# Nanobody replacements against a DUF3906 protein

The target was a DUF3906 domain-containing protein from Bacillales.

Target sequence: MKYYKVSNSGFDNKVIVANSEYEALGYYLMEIDDQLGFVDDINVDEVDADERVEISYTGYPIYKTLHEIYQEKEFREVPHVVIEVE

Starting nanobody, numbered sequentially: EVQLVESGGGLVQAGGSLRLFCAASGFTFSEVFMAWLRQAPGKRREWVALIDDKGRKRYAKSVKDRFTISRDNAKNTVSLQMNSLKPEDTAIYFCAKPDRVDGRWRISWGQGTQVTVSS

In silico complex, binder last:
């Protein structure tokens, strides 16, 4: 399995763990996107499991890798939204 | 070689129905989601309906409850039943699938079939 950033209109929206870019996109379109729009607004890029993202829920920035975030899930489902990004 | 061939388009009066068909070849059809897209003159190409490899379906808000997507994995076909057609449904309709070109993700679609809804 790998990590995929699925964006709409050029903004990063979700990092999804999936077995392929097709599964990540299908999951996004079927279960995550709140309305279907234009085809050219959707982009999918593979990202490293070691990519660090800011976790800042206490006002002090904390960084974790995508792999660490996923491993902390109670149930490690695939496909699954790992984190929302800006 | 991947091929997507749409058919079933035509001229229909508002309130009428049409059924579109897509014949697919050159890939493992049962493993990918399939979609219908449409593009009206001067407008951007938009998602109309999707059906995943498990048969789950999703629709654009503008066509929900009027259009039904179906797939037949034995025949490698996708269809779109369009009921209660409106003039704003006038567009070229494309059968589409996810694809990978040069290591990058893309949506691939066929040549399209014209649907024209007269008022």
């Amino acid at each position: 399995m790998k990590y995929y950033k699925v964006s709409n209109s050029g903004f990063d929206n979700k990092v999804i763990v999936a077995n392929s870019e097709y599964e990540a996109l299908g999951y996004y379109l079927m279960e995550i996107d709140d309305q279907l729009g234009f085809v050219d607004d959707i982009n999918v890029d593979e990202v490293d499991a070691d990519e660090r993202v800011e976790i800042s829920y206490t006002g002090y920035p904390i960084y974790k890798t995508l792999h660490e975030i996923y491993q902390e899930k109670e149930f490690r489902e695939v496909p699954h939204v790992v984190i929302e990004v800006e | 070689e991947v091929q997507l061939v749409e058919s079933g388009g035509g001229l229909v009066q508002a309130g009428g129905s049409l059924r579109l068909f897509c014949a697919a070849s050159g890939f493992t059809f049962s493993e990918v989601f399939m979609a219908w897209l449409r593009q009206a003159p001067g407008k951007r190409r938009e998602w109309v309906a999707l059906i995943d490899d498990k048969g789950r379906k999703r629709y654009a808000k503008s066509v929900k409850d009027r259009f039904t997507i179906s797939r037949d994995n034995a025949k490698n076909t996708v269809s779109l039943q369009m009921n209660s057609l409106k003039p704003e449904d006038t567009a070229i309709y494309f059968c589409a699938k996810p694809d990978r070109v040069d290591g990058r993700w893309r949506i691939s679609w066929g040549q399209g079939t014209q649907v024209t809804v007269s008022s």

All structures and binding effects described here were computed, and none was measured.

## Aspartate in place of Phe33

Predicted affinity was far lower with aspartate in place of the nanobody's Phe33. This CDR1 ring had rested against the target's helical residues Leu25, Gly26 and Leu29, and the mutant could not be placed reliably. A short, charged side chain probably suited that nonpolar patch poorly.

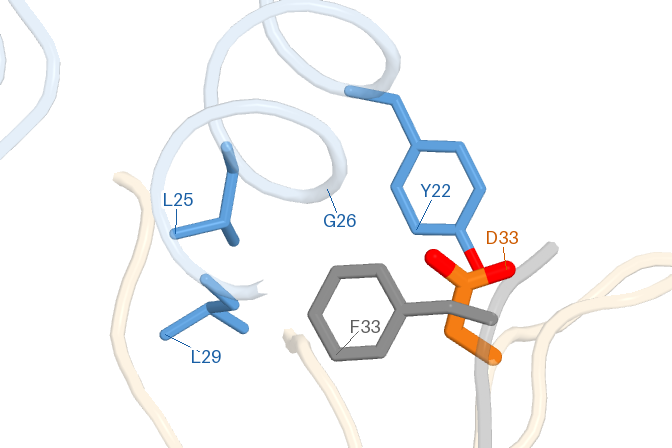
Aspartate (orange) in place of Phe33 (gray), with target Tyr22, Leu25, Gly26 and Leu29 in blue. Only one of the repeated predictions is pictured each time, with dashes for its possible hydrogen bonds; only those that persist from model to model count as bonds in the text.

## Serine in place of Arg58

Serine in place of Arg58, in CDR2, was expected to reduce affinity sharply. The arginine had hydrogen-bonded to the target backbone at Leu29, Asp33 and Asp34 while lying against Met30 and Leu36. No dependable binding mode emerged, plausibly because serine was too short to span the target's helix and the following loop.

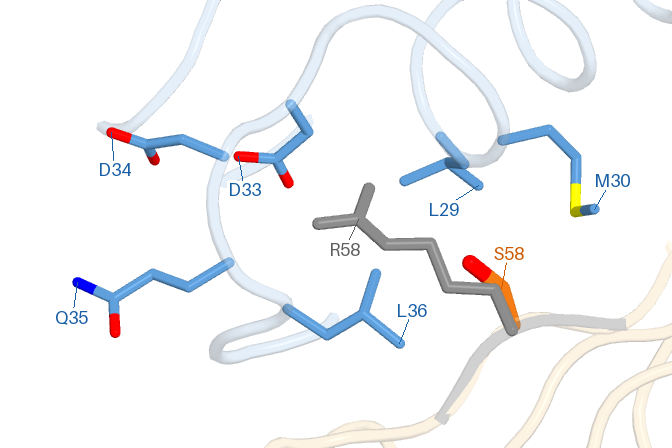
Serine in place of Arg58, overlaid on the earlier pose beside target Leu29, Met30, Asp33, Asp34 and Leu36.

## Phenylalanine in place of Pro98

The mutant with phenylalanine in place of Pro98 came out far behind in the prediction. The CDR3 proline had packed against target Tyr22, whereas the mutant's position on the target was uncertain. Proline is compact and restricts the backbone, so a large ring may have disturbed both the fit and the loop's shape.

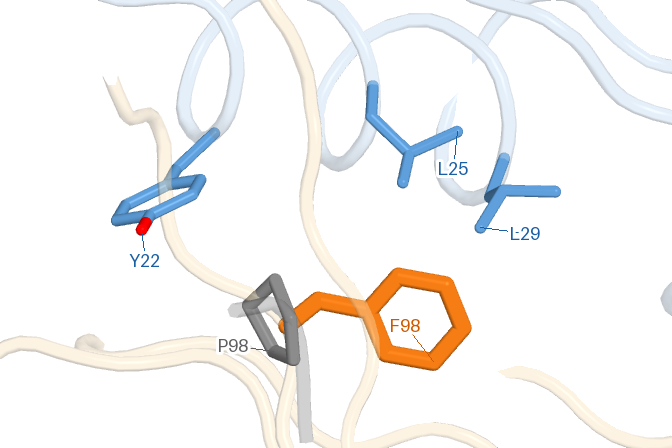
Phenylalanine in place of Pro98, overlaid on the earlier pose with target Tyr22, Leu25 and Leu29.

## Valine in place of Phe33, tyrosine in place of Asp99

Together, valine in place of Phe33 and tyrosine in place of Asp99 were computed to be highly unfavorable. Phe33 had covered target Leu25, Gly26 and Leu29, while Asp99 in CDR3 had only grazed target Tyr22. Valine may have covered too little of the helix, but no trustworthy complex resulted, and the pair did not separate the two effects.

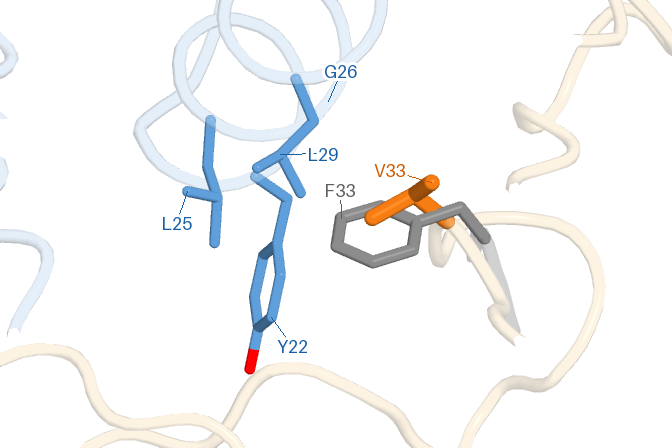
Valine in place of Phe33, with target Tyr22, Leu25, Gly26 and Leu29.

## Isoleucine in place of Arg56

With isoleucine in place of Arg56, the nanobody was expected to be a much weaker binder. The CDR2 arginine had formed a salt bridge with target Glu31, and the mutant had no well-defined placement. Losing the charge pair probably contributed, though a branched, nonpolar side chain may also have suited the loop badly.

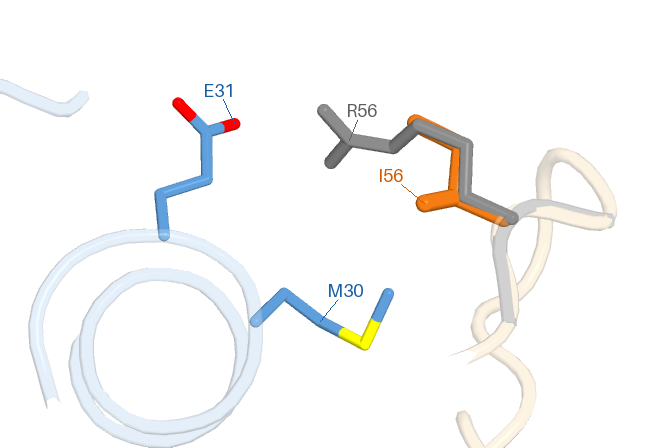
Isoleucine in place of Arg56, superimposed on the earlier pose near target Met30 and Glu31.

## Tyrosine in place of Asp99

On its own, tyrosine in place of Asp99 lowered predicted affinity greatly and left the binding geometry unresolved. The aspartate's marginal contact with target Tyr22 did not explain so large a loss. This replacement could have sufficed to set back the earlier double mutant, so the effect of valine at nanobody position 33 remained unknown.

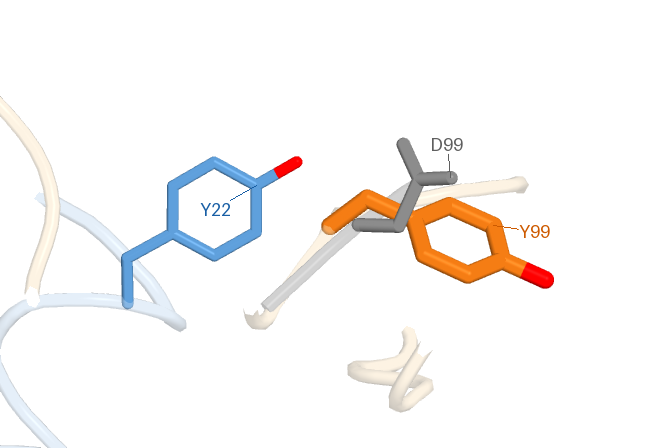
Tyrosine in place of Asp99, overlaid on the earlier pose beside target Tyr22.

## Threonine in place of Arg56, arginine in place of Pro98

Combining threonine in place of Arg56 with arginine in place of Pro98 put the mutant far behind in the prediction. The original residues had supplied the salt bridge to target Glu31 and packing against target Tyr22. No reliable complex was found, and either replacement could have been responsible.

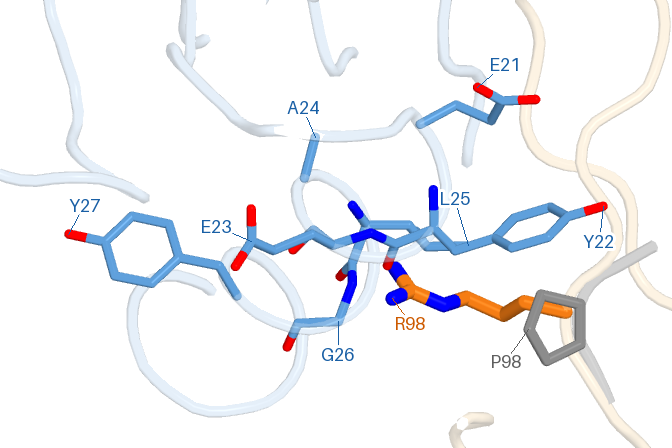
Arginine in place of Pro98, superimposed on the earlier pose along target residues Glu21 to Tyr27.

## Arginine in place of Pro98

Arginine in place of Pro98 alone was computed to be strongly unfavorable, so a large loss did not require the threonine. The proline's contact with target Tyr22 gave way to an uncertain arrangement. Although target Glu21 offered a nearby negative charge, a long, flexible side chain apparently could not stand in for the compact ring.

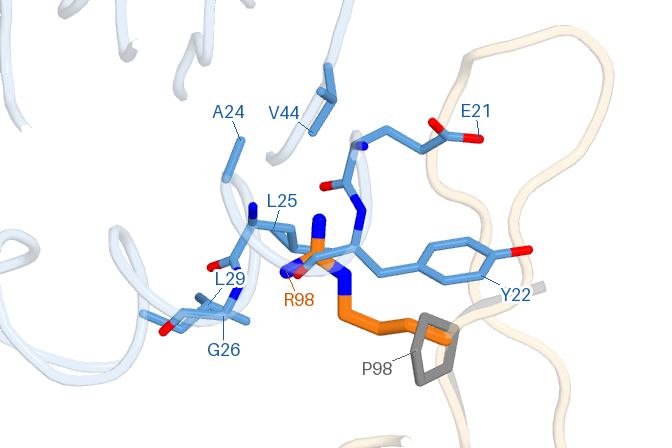
Arginine in place of Pro98, overlaid on the earlier pose with target Glu21, Tyr22, Leu25, Leu29 and Val44.

## Glycine in place of Arg56, leucine in place of Asp99

Glycine in place of Arg56 with leucine in place of Asp99 was expected to reduce affinity. Neither new residue touched the target consistently, so the salt bridge to Glu31 and the light touch on Tyr22 were gone.

The nanobody also shifted. Its Trp105 gained packing and a backbone hydrogen bond with target Ile42, and its Ile107 met target Leu29. In the framework, however, Leu37 lost its packing and Arg45 its backbone hydrogen bond with target Val39, and Arg44 lost its salt bridge to target Asp41. The CDR3 gains seemingly did not repay these losses. Still, the setback was smaller than with isoleucine at position 56, suggesting that the missing Glu31 bridge was only part of that mutant's problem.

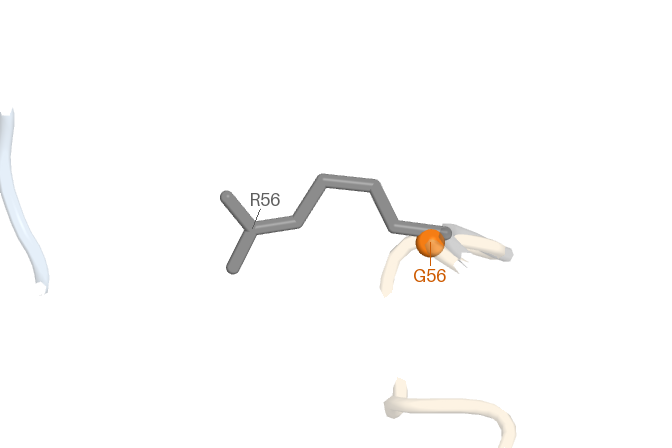
Glycine in place of Arg56, with the old nanobody laid onto the new pose and no target residue near enough to draw.

## Tryptophan in place of Phe33, leucine in place of Pro98

Predicted affinity was lower with tryptophan in place of Phe33 and leucine in place of Pro98. The nanobody sat differently, with Trp33 against target Tyr22 and Leu25, where phenylalanine had covered Leu25, Gly26 and Leu29. Leu98 merely brushed target Leu25 and Leu29, without the proline's contact with Tyr22. The added bulk may have displaced the nanobody along the helix, though neither replacement was tested alone.

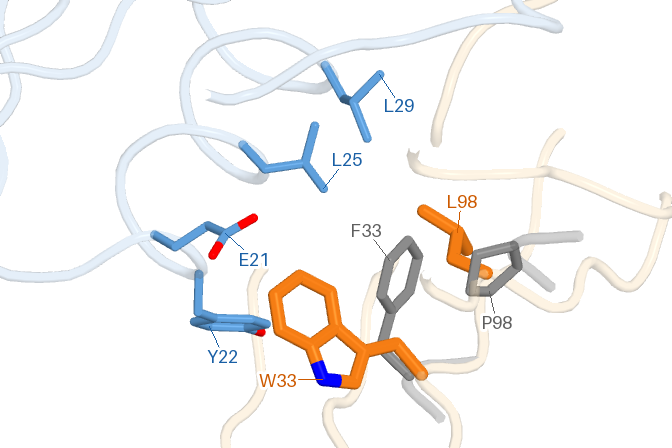
Tryptophan in place of Phe33 and leucine in place of Pro98, with the old nanobody laid onto the new pose near target Glu21, Tyr22, Leu25 and Leu29.

## Aspartate in place of Phe33, serine in place of Asp52

A much weaker binder was expected from aspartate in place of Phe33 plus serine in place of Asp52. The ring that had covered target Leu25, Gly26 and Leu29 was again missing, and no convincing complex appeared. Asp52 in CDR2 had scarcely reached target Met30. Because aspartate at position 33 had caused a large loss by itself, this mutant said little about the serine.

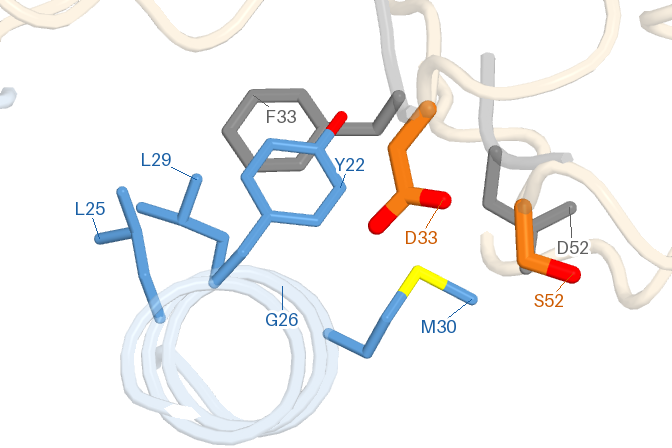
Aspartate in place of Phe33 and serine in place of Asp52, with target Tyr22, Leu25, Gly26, Leu29 and Met30.

## Tyrosine in place of Arg104, valine in place of Trp105

Tyrosine in place of Arg104 with valine in place of Trp105 was expected to enhance affinity, and this CDR3 mutant succeeded the starting design as the running best. Arg104 had only skimmed target Asp45, and Tyr104 made no lasting contact. Val105 kept the tryptophan's packing against target Glu21, Tyr22 and Val44 but gave up Leu25. Elsewhere, nanobody Arg44 gained a salt bridge with target Asp40.

A smaller nonpolar residue at position 105 may have let the nanobody settle more comfortably. The local contacts did not account for the gain, however, and neither replacement could be credited separately.

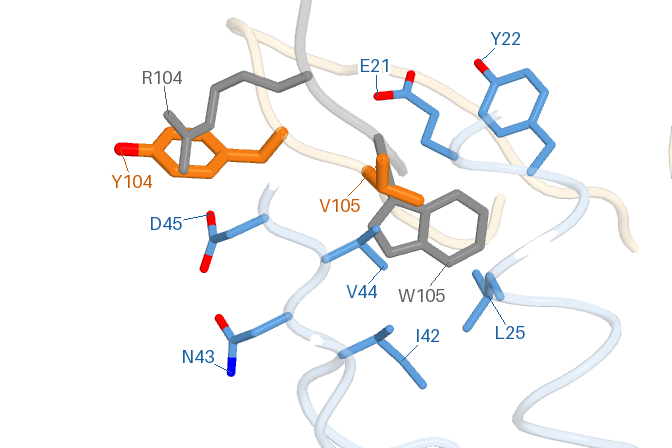
Valine in place of Trp105 and tyrosine in place of Arg104, with target Glu21, Tyr22, Leu25, Val44 and Asp45.

## Tyrosines in place of Lys57 and Pro98

Added to the new running best, tyrosines in place of Lys57 and Pro98 were computed to be very unfavorable. Lys57 in CDR2 had made only glancing contact with target Met30, while Pro98 had sat against target Tyr22. The mutant could not be positioned with confidence. Earlier results with phenylalanine and arginine made position 98 the likelier cause, without clearing position 57.

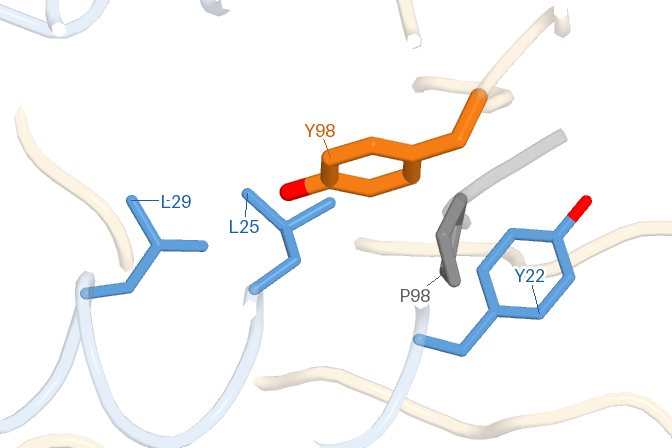
Tyrosine in place of Pro98, with target Tyr22, Leu25 and Leu29.

## Aspartate in place of Phe33, alongside Tyr104 and Val105

Aspartate in place of Phe33 came out far behind the running best in the prediction. As before, no credible arrangement replaced the ring's packing against target Leu25, Gly26 and Leu29. The altered CDR3 had apparently not relieved the need for nonpolar cover there.

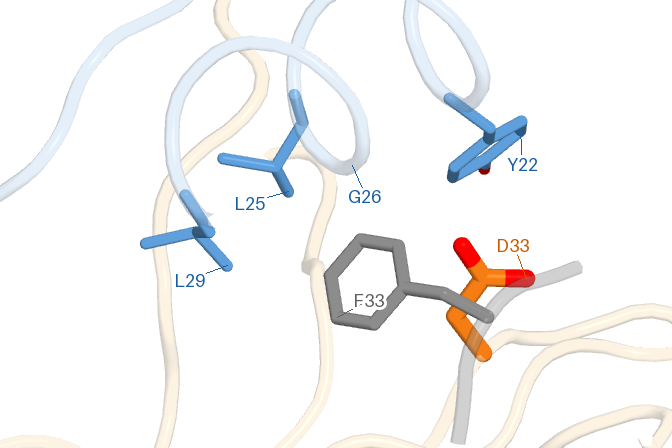
Aspartate in place of Phe33, beside target Tyr22, Leu25, Gly26 and Leu29.

## Methionine in place of Asp52

Predicted affinity was higher with methionine in place of Asp52, which joined Tyr104 and Val105 in the running best. In the preceding design, the aspartate had packed against target Met30. Methionine kept that contact and also reached target Gly26. Glycine leaves room on a helix surface, and a flexible, nonpolar side chain probably filled it while avoiding the cost of partly burying a charge.

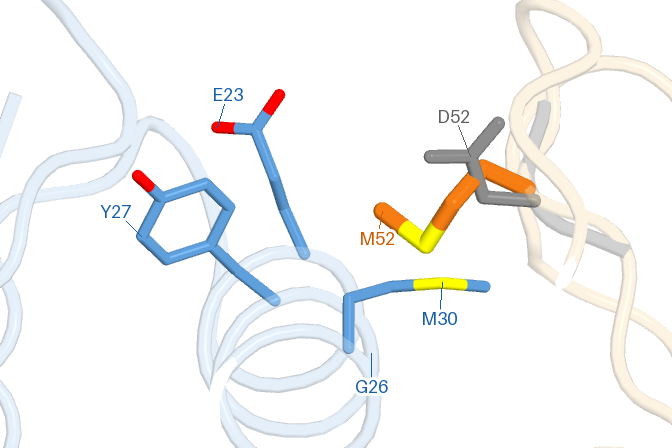
Methionine in place of Asp52, with target Glu23, Gly26, Tyr27 and Met30.

## Tryptophan in place of Arg58, valine in place of Pro98

Tryptophan in place of Arg58 with valine in place of Pro98 was expected to reduce affinity severely. In the running best, Arg58 had hydrogen-bonded to the target backbone at Leu29, Ile32 and Asp34 and lain against Met30 and Leu36, while Pro98 had met target Tyr22. The mutant's binding mode was unclear. Tryptophan was unlikely to reproduce arginine's several hydrogen bonds, but losing the proline could also have mattered.

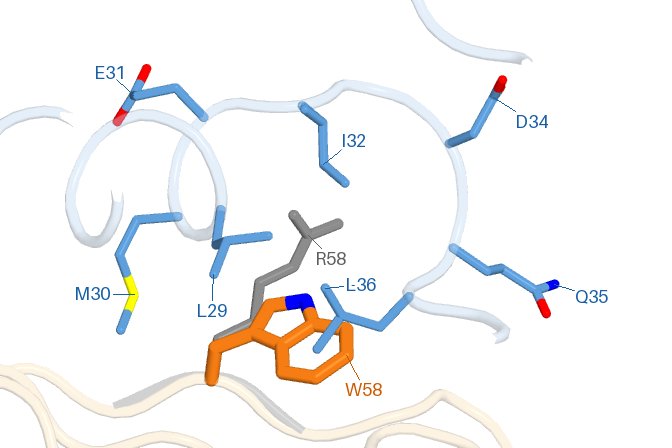
Tryptophan in place of Arg58, overlaid on the earlier pose with target Leu29, Met30, Ile32, Asp34 and Leu36.

## Met52, Tyr104 and Val105 together

The best design overall carried methionine in place of Asp52, tyrosine in place of Arg104 and valine in place of Trp105. It came out far ahead of the starting nanobody in the prediction, with a confidently modelled interface.

Its sequence: EVQLVESGGGLVQAGGSLRLFCAASGFTFSEVFMAWLRQAPGKRREWVALIMDKGRKRYAKSVKDRFTISRDNAKNTVSLQMNSLKPEDTAIYFCAKPDRVDGYVRISWGQGTQVTVSS

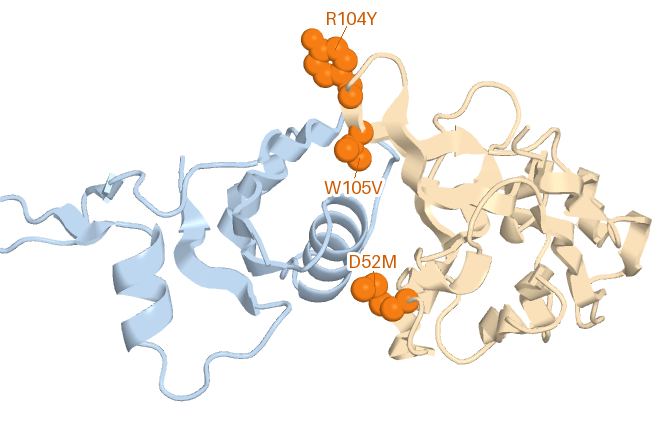
The whole final complex, with the target pale blue, the nanobody pale orange and the replaced side chains as orange spheres.

## What the predictions favored against this target

The predictions favored nonpolar cover of the target helix at Leu25, Gly26, Leu29 and Met30, supplied by the nanobody's aromatic Phe33 and flexible Met52. Around target Tyr22, they favored the compact Pro98, and Val105 as paired with Tyr104. Arginine was preferred at nanobody position 58, for hydrogen bonds to the target backbone, and at 56, opposite target Glu31.

Other contacts were modelled but never tested by replacement. Nanobody Arg100 paired with target Glu21, and framework residues Leu37 and Arg44 to Trp47 held the target loop from Leu36 to Asp40 through packing, backbone hydrogen bonds and a salt bridge.

The predictions argued against aspartate at nanobody position 33, bulky residues at 98, tyrosine at 99 and giving up Arg56 or Arg58. They favored keeping those core contacts while extending nonpolar packing beside them.